Client: The target is a B30.2/SPRY domain-containing protein from Cyprinidae.

Target sequence: HDNQRLLQSSVFTAPVTLDPDTASNKLQVSEDYTSVEYVEEKLHVSDNPKRLQEGVLASQGFSSGVHCWDVEVGDSNNWTLGVMGEMVNRKKLCKMDPKNRFWCFRNVDGKYKKGTKPISDFDSNERPNVIRLQLDFDKGELRFIEPFRNSSLCTYTGGFPERVFPYFNTGDPDSPLSLFPANKQNI

Starting nanobody, numbered sequentially along the chain: EVQLVESGGGLVQPGGSLRLSCAASGVTPGTYARGWFRQAPGKGREFVATHFELDGEDRTNYADSVKGRFTISRDNAGNSVYLQMNSLRAEDTAVYYCLFIDYDDDDPDTSYRYWGQGTQVTVSS

Predicted complex (target, then binder):
Amino acid sequence: HDNQRLLQSSVFTAPVTLDPDTASNKLQVSEDYTSVEYVEEKLHVSDNPKRLQEGVLASQGFSSGVHCWDVEVGDSNNWTLGVMGEMVNRKKLCKMDPKNRFWCFRNVDGKYKKGTKPISDFDSNERPNVIRLQLDFDKGELRFIEPFRNSSLCTYTGGFPERVFPYFNTGDPDSPLSLFPANKQNI
Amino acid sequence: EVQLVESGGGLVQPGGSLRLSCAASGVTPGTYARGWFRQAPGKGREFVATHFELDGEDRTNYADSVKGRFTISRDNAGNSVYLQMNSLRAEDTAVYYCLFIDYDDDDPDTSYRYWGQGTQVTVSS
């Protein structure tokens, strides 16, 4: 039902690329800005105002329109995906919820969460390897979708009070997170 | 239910100023983000400015296109939010909408968004 509509959608997908200046000193961003991996020893990076304590942002921030990006999470049991508000204090850890300007879907030790609350367990044989994020800023909606089955994983509907940036974090040194562009034809 | 009414729009020359007001009713105690979006003809609503509390501190955020020209503020009770618009340009012409987002302290992953009806701002010589 929704697969055909998504494939026929005129969803505008801007390229999403990672901003290494925002990456925590435990995250190595690839040279083409499309993947990030957790490293156990701190990287020797400058402590600039943009750098997060945990995670990494895309270079692109959004304050209007519809945007879509796909993330390969593979077999990792430790990741967070979503959007982060522009005004978040990047030098301070907080709960990953909309009150703190995070709108996230997470895998924490194999358990899926919407922000801070667990959601129904997935069958381990049907766990998502790729997650599609669809942001409709004007409707105030962020959807997390398994794109091959077109299955809704979770949805935020409460709106965004500010510009948001795609947000990524991983704590699994064996499984990087990889971006690839959404394709109108592929899912 | 929260209801929002904007006022203060009008016709102004380039370089001029306007002050928008948004009065809220039905506001219960809670954590809110308050702000302004705008919509030019044929375009979607775009972010302009917000005021909110984060980590116990007041924060403001502005779209790049309005930084230094617009200032958001609120009254002490939080029932009104204002947008002082200075150095107006033709591209600021739009319907300006007030926005409140209510964060539910009992369910921190849920929030509710309220819009006003809008007030027209036209910048033309």

All structures and binding effects here are computed estimates, and none has been tested by experiment.

The first candidate is R113W. The binder's Arg113, in CDR3, hydrogen-bonds to the backbone of target Lys139 and rests against Gly159. What does tryptophan do?

Consultant: Predicted binding is much weaker. Trp113 bonds to the target's Gly158 backbone instead and lies along Gly158 through Pro161, while binder Ile101 loses contact with target Phe160. The bulky ring probably disturbs the neighboring packing.

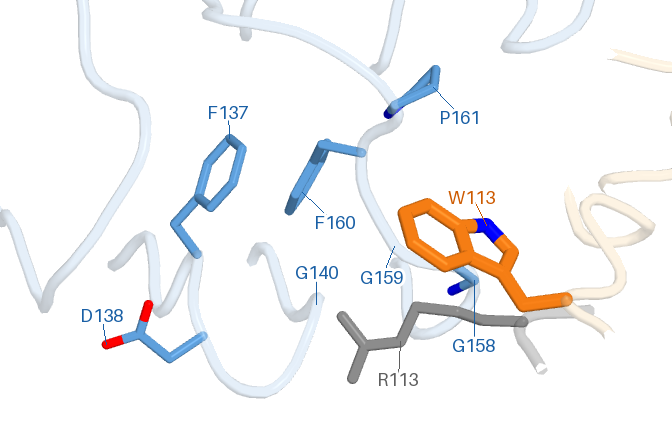
R113W beside target Gly158 to Pro161, with the old side chain gray, the new one orange and target residues blue. Here and below, any dashes link polar atoms that lie close in one sampled model; the text follows the consensus of the predictions, so the two can differ.

Client: What about D109E? This CDR3 aspartate touches target Gly115 and hydrogen-bonds to Thr116, including its backbone.

Consultant: The modelled interaction gets stronger, so this becomes the baseline. Glu109 keeps those contacts, reaches target Lys114 and Lys117, and hydrogen-bonds to Tyr156. Extra reach toward the lysines may outweigh having the target's negative Asp97 close by.

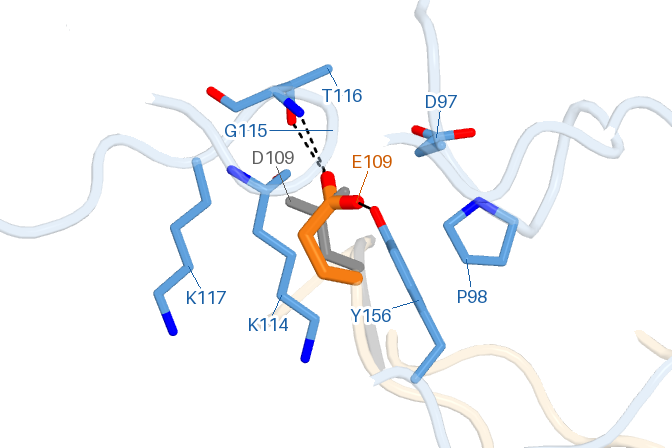
D109E with target Asp97, Lys114 to Lys117 and Tyr156.

Client: Next is A33V, in CDR1, where the alanine sits against target Pro161.

Consultant: That is predicted to impair binding. Valine still touches Pro161, but binder Phe47 no longer does, and binder Asn61 loses its hydrogen bonds to target Glu86 and Glu162. There may be too little room for a branched side chain.

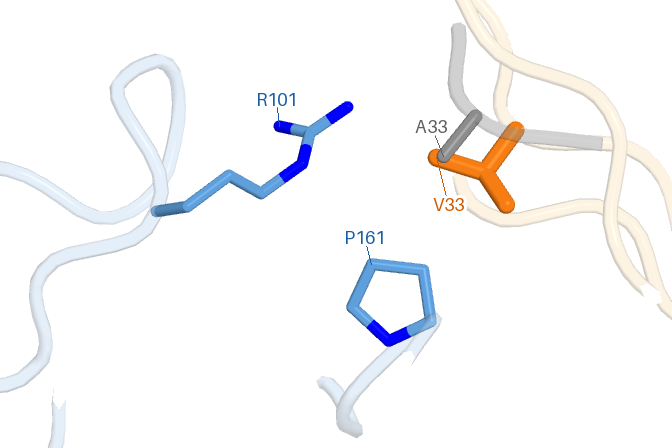
A33V with target Arg101 and Pro161.

Client: And R113W on the baseline carrying Glu109? Here the arginine touches target Lys139 and bonds to its backbone.

Consultant: Predicted binding is again greatly reduced. The ring settles against target Gly140, Gly158 and Gly159, trading the Lys139 backbone bond for one to Gly158. This glycine-rich surface seems a poor home for a large, rigid group.

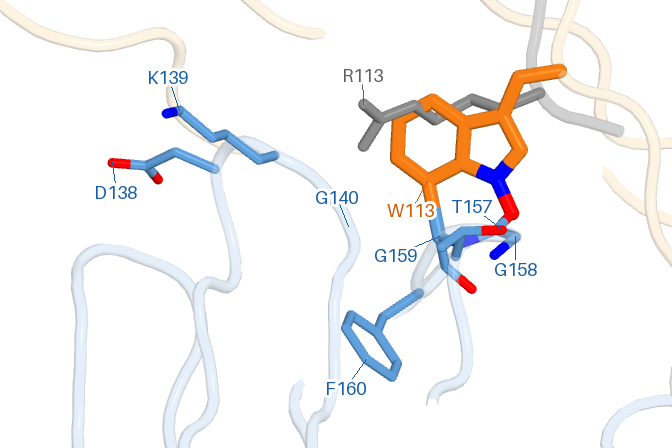
R113W with target Lys139, Gly140, Gly158 and Gly159.

Client: How does E109Y fare? The glutamate lies against target Lys114, Gly115 and Lys117 and hydrogen-bonds to Thr116 and Tyr156.

Consultant: It is computed to be highly unfavorable. Tyr109 keeps the Thr116 bonds and adds contact with target Asp97 and Pro98, but the Tyr156 bond goes. The added surface probably cannot replace a negative charge near the lysines.

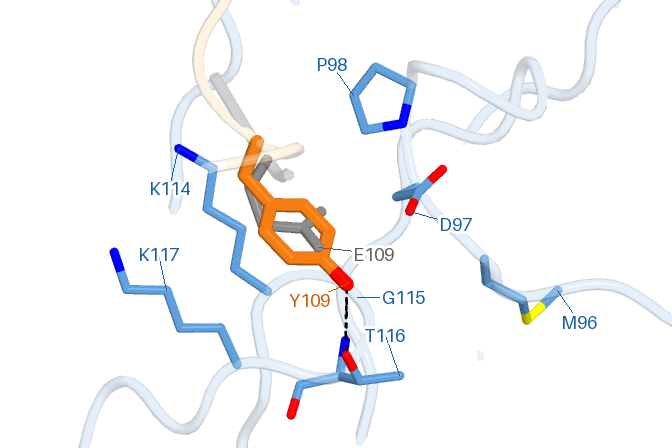
E109Y with target Asp97, Pro98 and Lys114 to Lys117.

Client: Consider I101L. The binder's Ile101, in CDR3, covers target Gly159, Phe160 and Pro161.

Consultant: The modelled interaction gets weaker. Leucine retains Phe160 and Pro161 but leaves Gly159, and binder Phe47 slips off Pro161. Since the two residues are equally large and similarly hydrophobic, shape is the likely issue: isoleucine branches closer to the backbone.

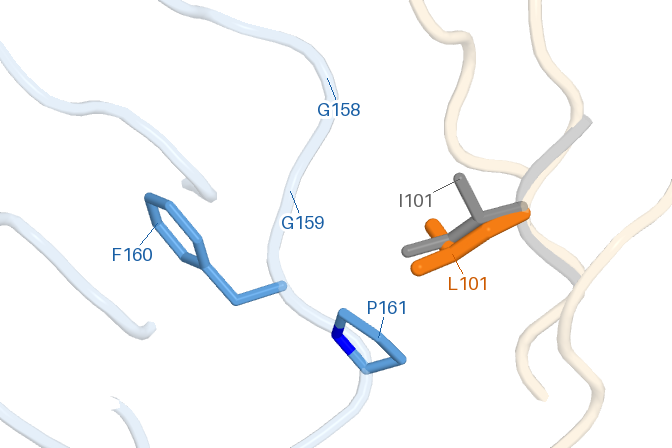
I101L with target Gly158 to Pro161.

Client: What happens with P108N, at a CDR3 proline resting on target Asp97?

Consultant: Predicted binding is far weaker. Asn108 touches the same aspartate, so the contacts don't explain it. Proline restricts the backbone and may be holding the loop in a useful shape.

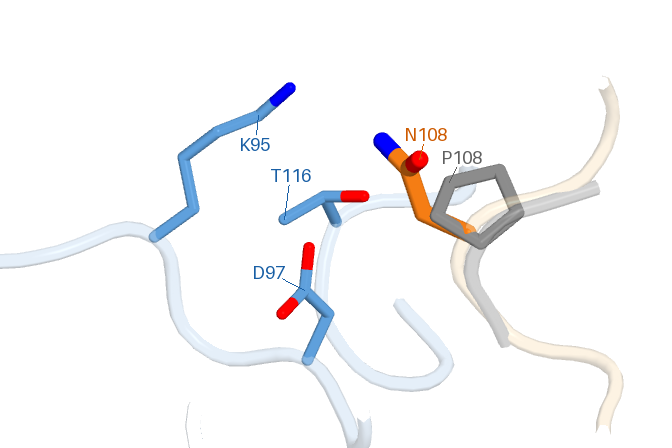
P108N with target Lys95, Asp97 and Thr116.

Client: This candidate combines F52Y, L54H and R113K. In CDR2, Phe52 lies against target Met87 and Arg101, and Leu54 grazes Asn100. Arg113 bonds to the target's Lys139 backbone.

Consultant: Together they are predicted to impair binding severely. Tyr52 keeps the same partners, His54 hydrogen-bonds to Asn100, and Lys113 bonds to the backbones of target Lys139 and Thr157. Binder Asn61 loses its bond to target Glu162, but the contacts offer no clear explanation, and no single mutation can be blamed.

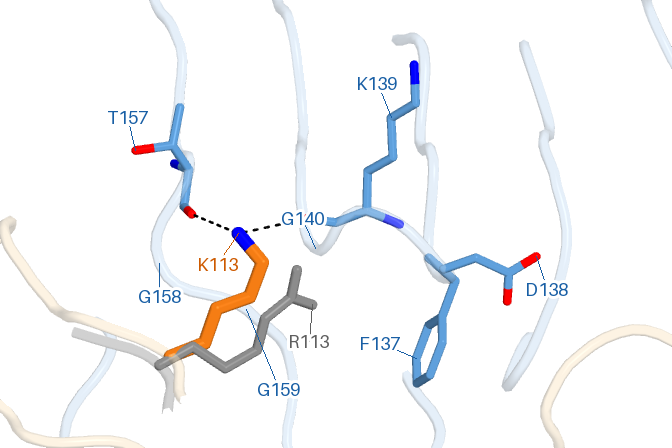
R113K with target Lys139, Thr157 and Gly158.

Client: What of F52H, P108R and R113H together? The original residues touch target Met87 and Arg101, Asp97, and Lys139, respectively.

Consultant: Predicted binding is sharply reduced, and the complex is too uncertain for its contacts to be read. Losing Pro108 may contribute, as the asparagine candidate suggests, but the effects cannot be separated.

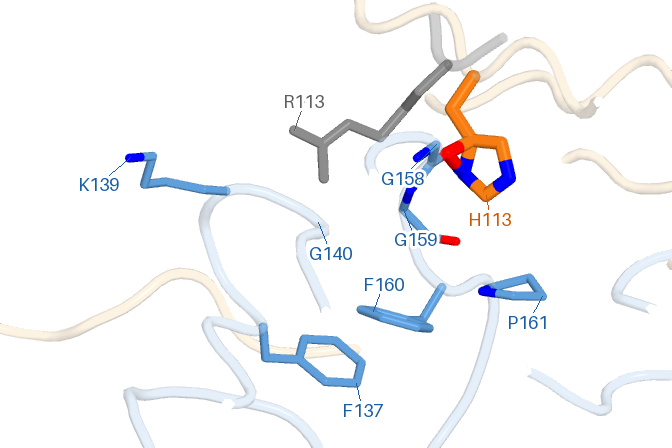
R113H with target Lys139, Gly140 and Gly158 to Pro161.

Client: Now take D55Y, Y103M and R113N. Asp55 in CDR2 forms a salt bridge with target Lys92, Tyr103 in CDR3 lies against target Pro98 and Lys99, and Arg113 meets the Lys139 backbone.

Consultant: The combination is computed to be very unfavorable, and no reliable binding arrangement emerges. Giving up a charge pair and an aromatic contact at once could be costly, though each mutation's share is unknown.

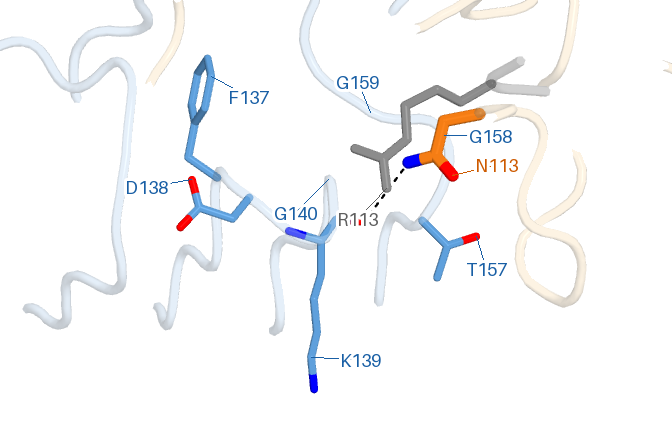
R113N with target Lys139, Gly140 and Thr157 to Gly159.

Client: What about R113Q alone, again replacing the arginine bonded to the target's Lys139 backbone?

Consultant: Predicted binding is improved, and Gln113 joins Glu109 in the baseline. It keeps that bond, adds one to the target's Thr157 backbone, and fits against Gly158 and Gly159. A slender, neutral amide plausibly suits this exposed backbone without placing positive charge near Lys139. Lys113 makes similar bonds, but its accompanying mutations prevent a clean comparison.

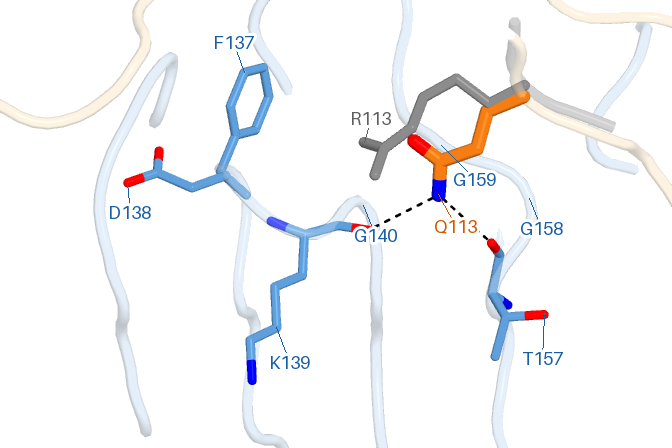
R113Q with target Lys139 and Thr157 to Gly159.

Client: Next comes D105N. In this baseline, the CDR3 aspartate has no consistent contact with the target.

Consultant: Predicted binding is essentially unchanged, so Asp105 stays. Asparagine only brushes target Lys99. The starting model pairs Asp105 with that lysine, but the charge appears dispensable here.

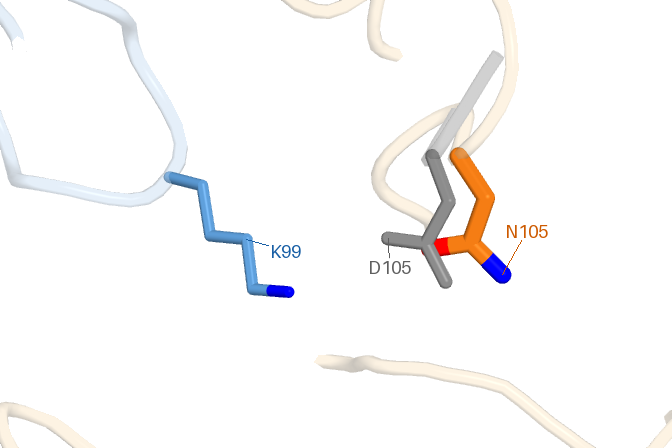
D105N with target Lys99.

Client: And Y112S, at a CDR3 tyrosine that just grazes target Gly158?

Consultant: The modelled interaction stays about the same, and the mutation is not kept. Serine grazes Gly158 too, suggesting that the ring contributes little to the interface.

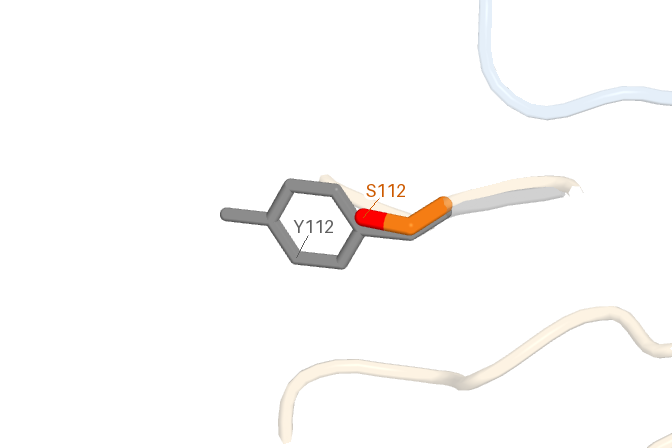
Y112S, with no target residue near enough to be drawn.

Client: What does D107Y do? Asp107, also in CDR3, forms a salt bridge with target Lys117.

Consultant: It leaves predicted binding about level, and the baseline keeps Asp107. Tyrosine finds no lasting partner, and binder Glu109 loses its bond to target Tyr156. The salt bridge may be worth little, as is common for charge pairs exposed to water.

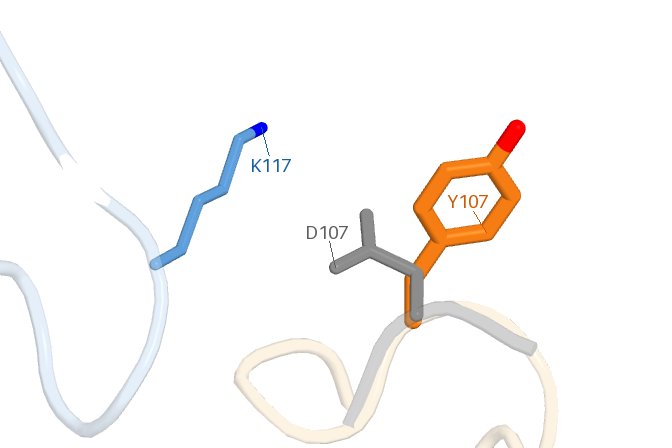
D107Y with target Lys117.

Client: How about I101Q, replacing the isoleucine over target Gly159, Phe160 and Pro161?

Consultant: The modelled interaction gets much weaker. Glutamine holds on to Pro161 alone, and binder Gln113 loses its bonds to the target's Lys139 and Thr157 backbones. A polar group probably suits this hydrophobic patch poorly and unsettles the rest of CDR3.

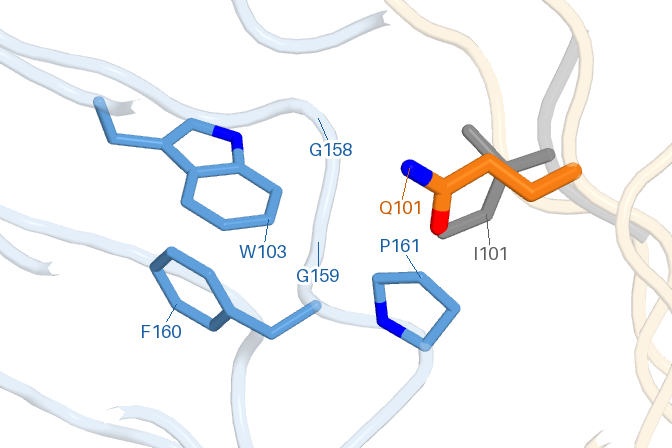
I101Q with target Trp103 and Gly158 to Pro161.

Client: Then S111G, where the CDR3 serine makes only glancing contact with target Pro98 and Gly158?

Consultant: Predicted binding is reduced. Glycine just skims target Thr157 and Gly158, while farther away binder Phe47 loses target Phe137 and Pro161, and binder Thr31 loses target Lys99. Added loop flexibility may shift how the nanobody sits.

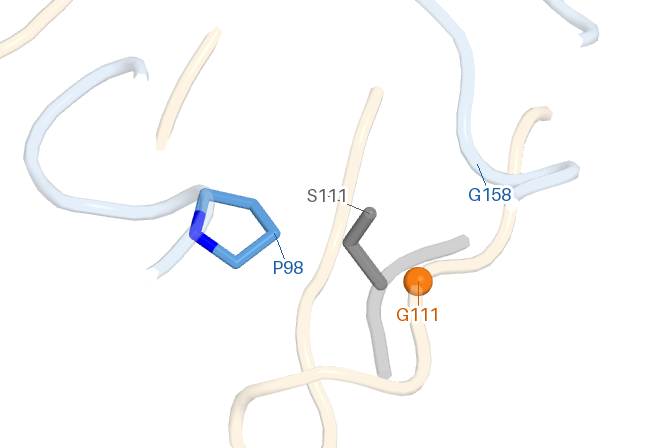
S111G with target Pro98 and Gly158.

Client: Another candidate combines F52S, L99H and E109D. Phe52 lies against target Met87 and Arg101, and the binder's Leu99, in CDR3, brushes target Phe160 and Pro161. Glu109 touches target Lys114 and Gly115 and bonds to Thr116 and Tyr156.

Consultant: This set is predicted to improve binding, and all of it enters the baseline. Ser52 and His99 touch the target only lightly. Binder Thr50 and Leu54 now reach target Met87, and binder Glu53 gains a backbone hydrogen bond with target Arg101, perhaps because removing the ring lets CDR2 settle closer. Asp109 gives up Tyr156 but bonds to the backbones of Thr116 and Lys117.

No mutation can be credited separately. Glutamate is favored over aspartate when that is the only difference from the start, so the preferred length may depend on the surroundings.

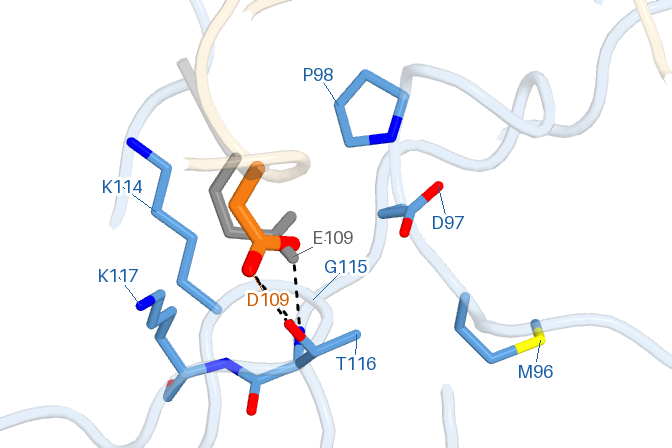
E109D with target Asp97 and Lys114 to Lys117.

Client: And I101V? The isoleucine still covers target Gly159, Phe160 and Pro161.

Consultant: Predicted binding hardly changes, so Ile101 remains. Valine makes only light contact with target Gly158 and Pro161. Like isoleucine, it is hydrophobic and branches next to the backbone, which may explain why it is tolerated where leucine and glutamine are not.

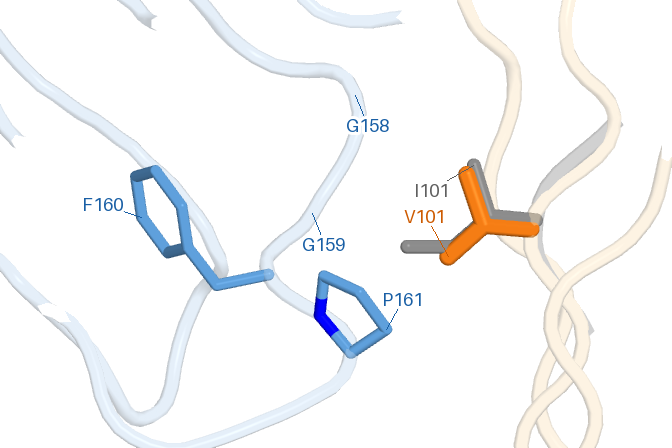
I101V with target Gly158 to Pro161.

Client: Which design comes out best overall?

Consultant: The one carrying F52S, L99H and R113Q, with position 109 back at its original aspartate. Its predicted binding is much stronger than that of the starting nanobody, and its interface is modelled with confidence.

Final sequence: EVQLVESGGGLVQPGGSLRLSCAASGVTPGTYARGWFRQAPGKGREFVATHSELDGEDRTNYADSVKGRFTISRDNAGNSVYLQMNSLRAEDTAVYYCHFIDYDDDDPDTSYQYWGQGTQVTVSS

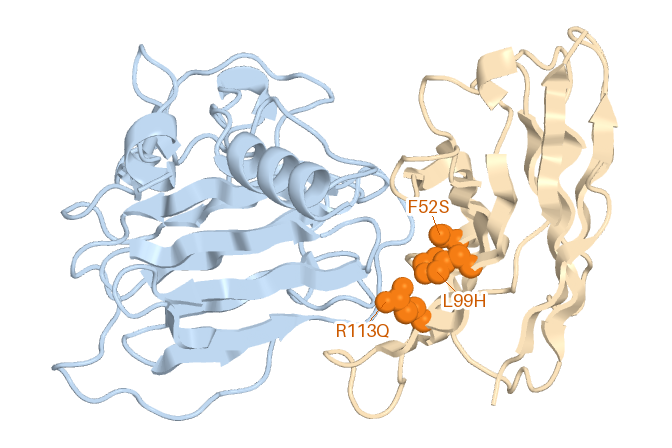
The final complex, with the target pale blue, the binder pale orange and side chains that differ from the start as orange spheres.

Client: So what does this target want from a binder?

Consultant: The predictions favor close hydrophobic packing around the target's Gly159 to Pro161 loop, with isoleucine or valine at binder position 101 and a small alanine at 33. They favor glutamine at 113 to meet the backbone of target Lys139 and Thr157, and an acidic residue at 109 beside target Thr116 and its neighboring lysines. Pro108 and Ser111 are best kept, probably for loop shape. Serine at 52 and histidine at 99 are supported only as part of their combination.

The final model also rests on binder Phe37 and Phe47 against target Phe137, Asn61 bonded to target Glu86 and Glu162, and Tyr103 against target Pro98, Lys99 and Arg101. Binder Asp55 and Asp64 pair with target Lys92 and Arg163, respectively. None of these binder residues is mutated alone, so their individual worth is unknown. Positions 105, 107 and 112 tolerate the substitutions tried.

The predictions argue against tryptophan at 113, tyrosine at 109, leucine or glutamine at 101, valine at 33, asparagine at 108 and glycine at 111. Touching more of this target does not by itself strengthen predicted binding; matching its shape, charge and exposed backbone appears to matter more.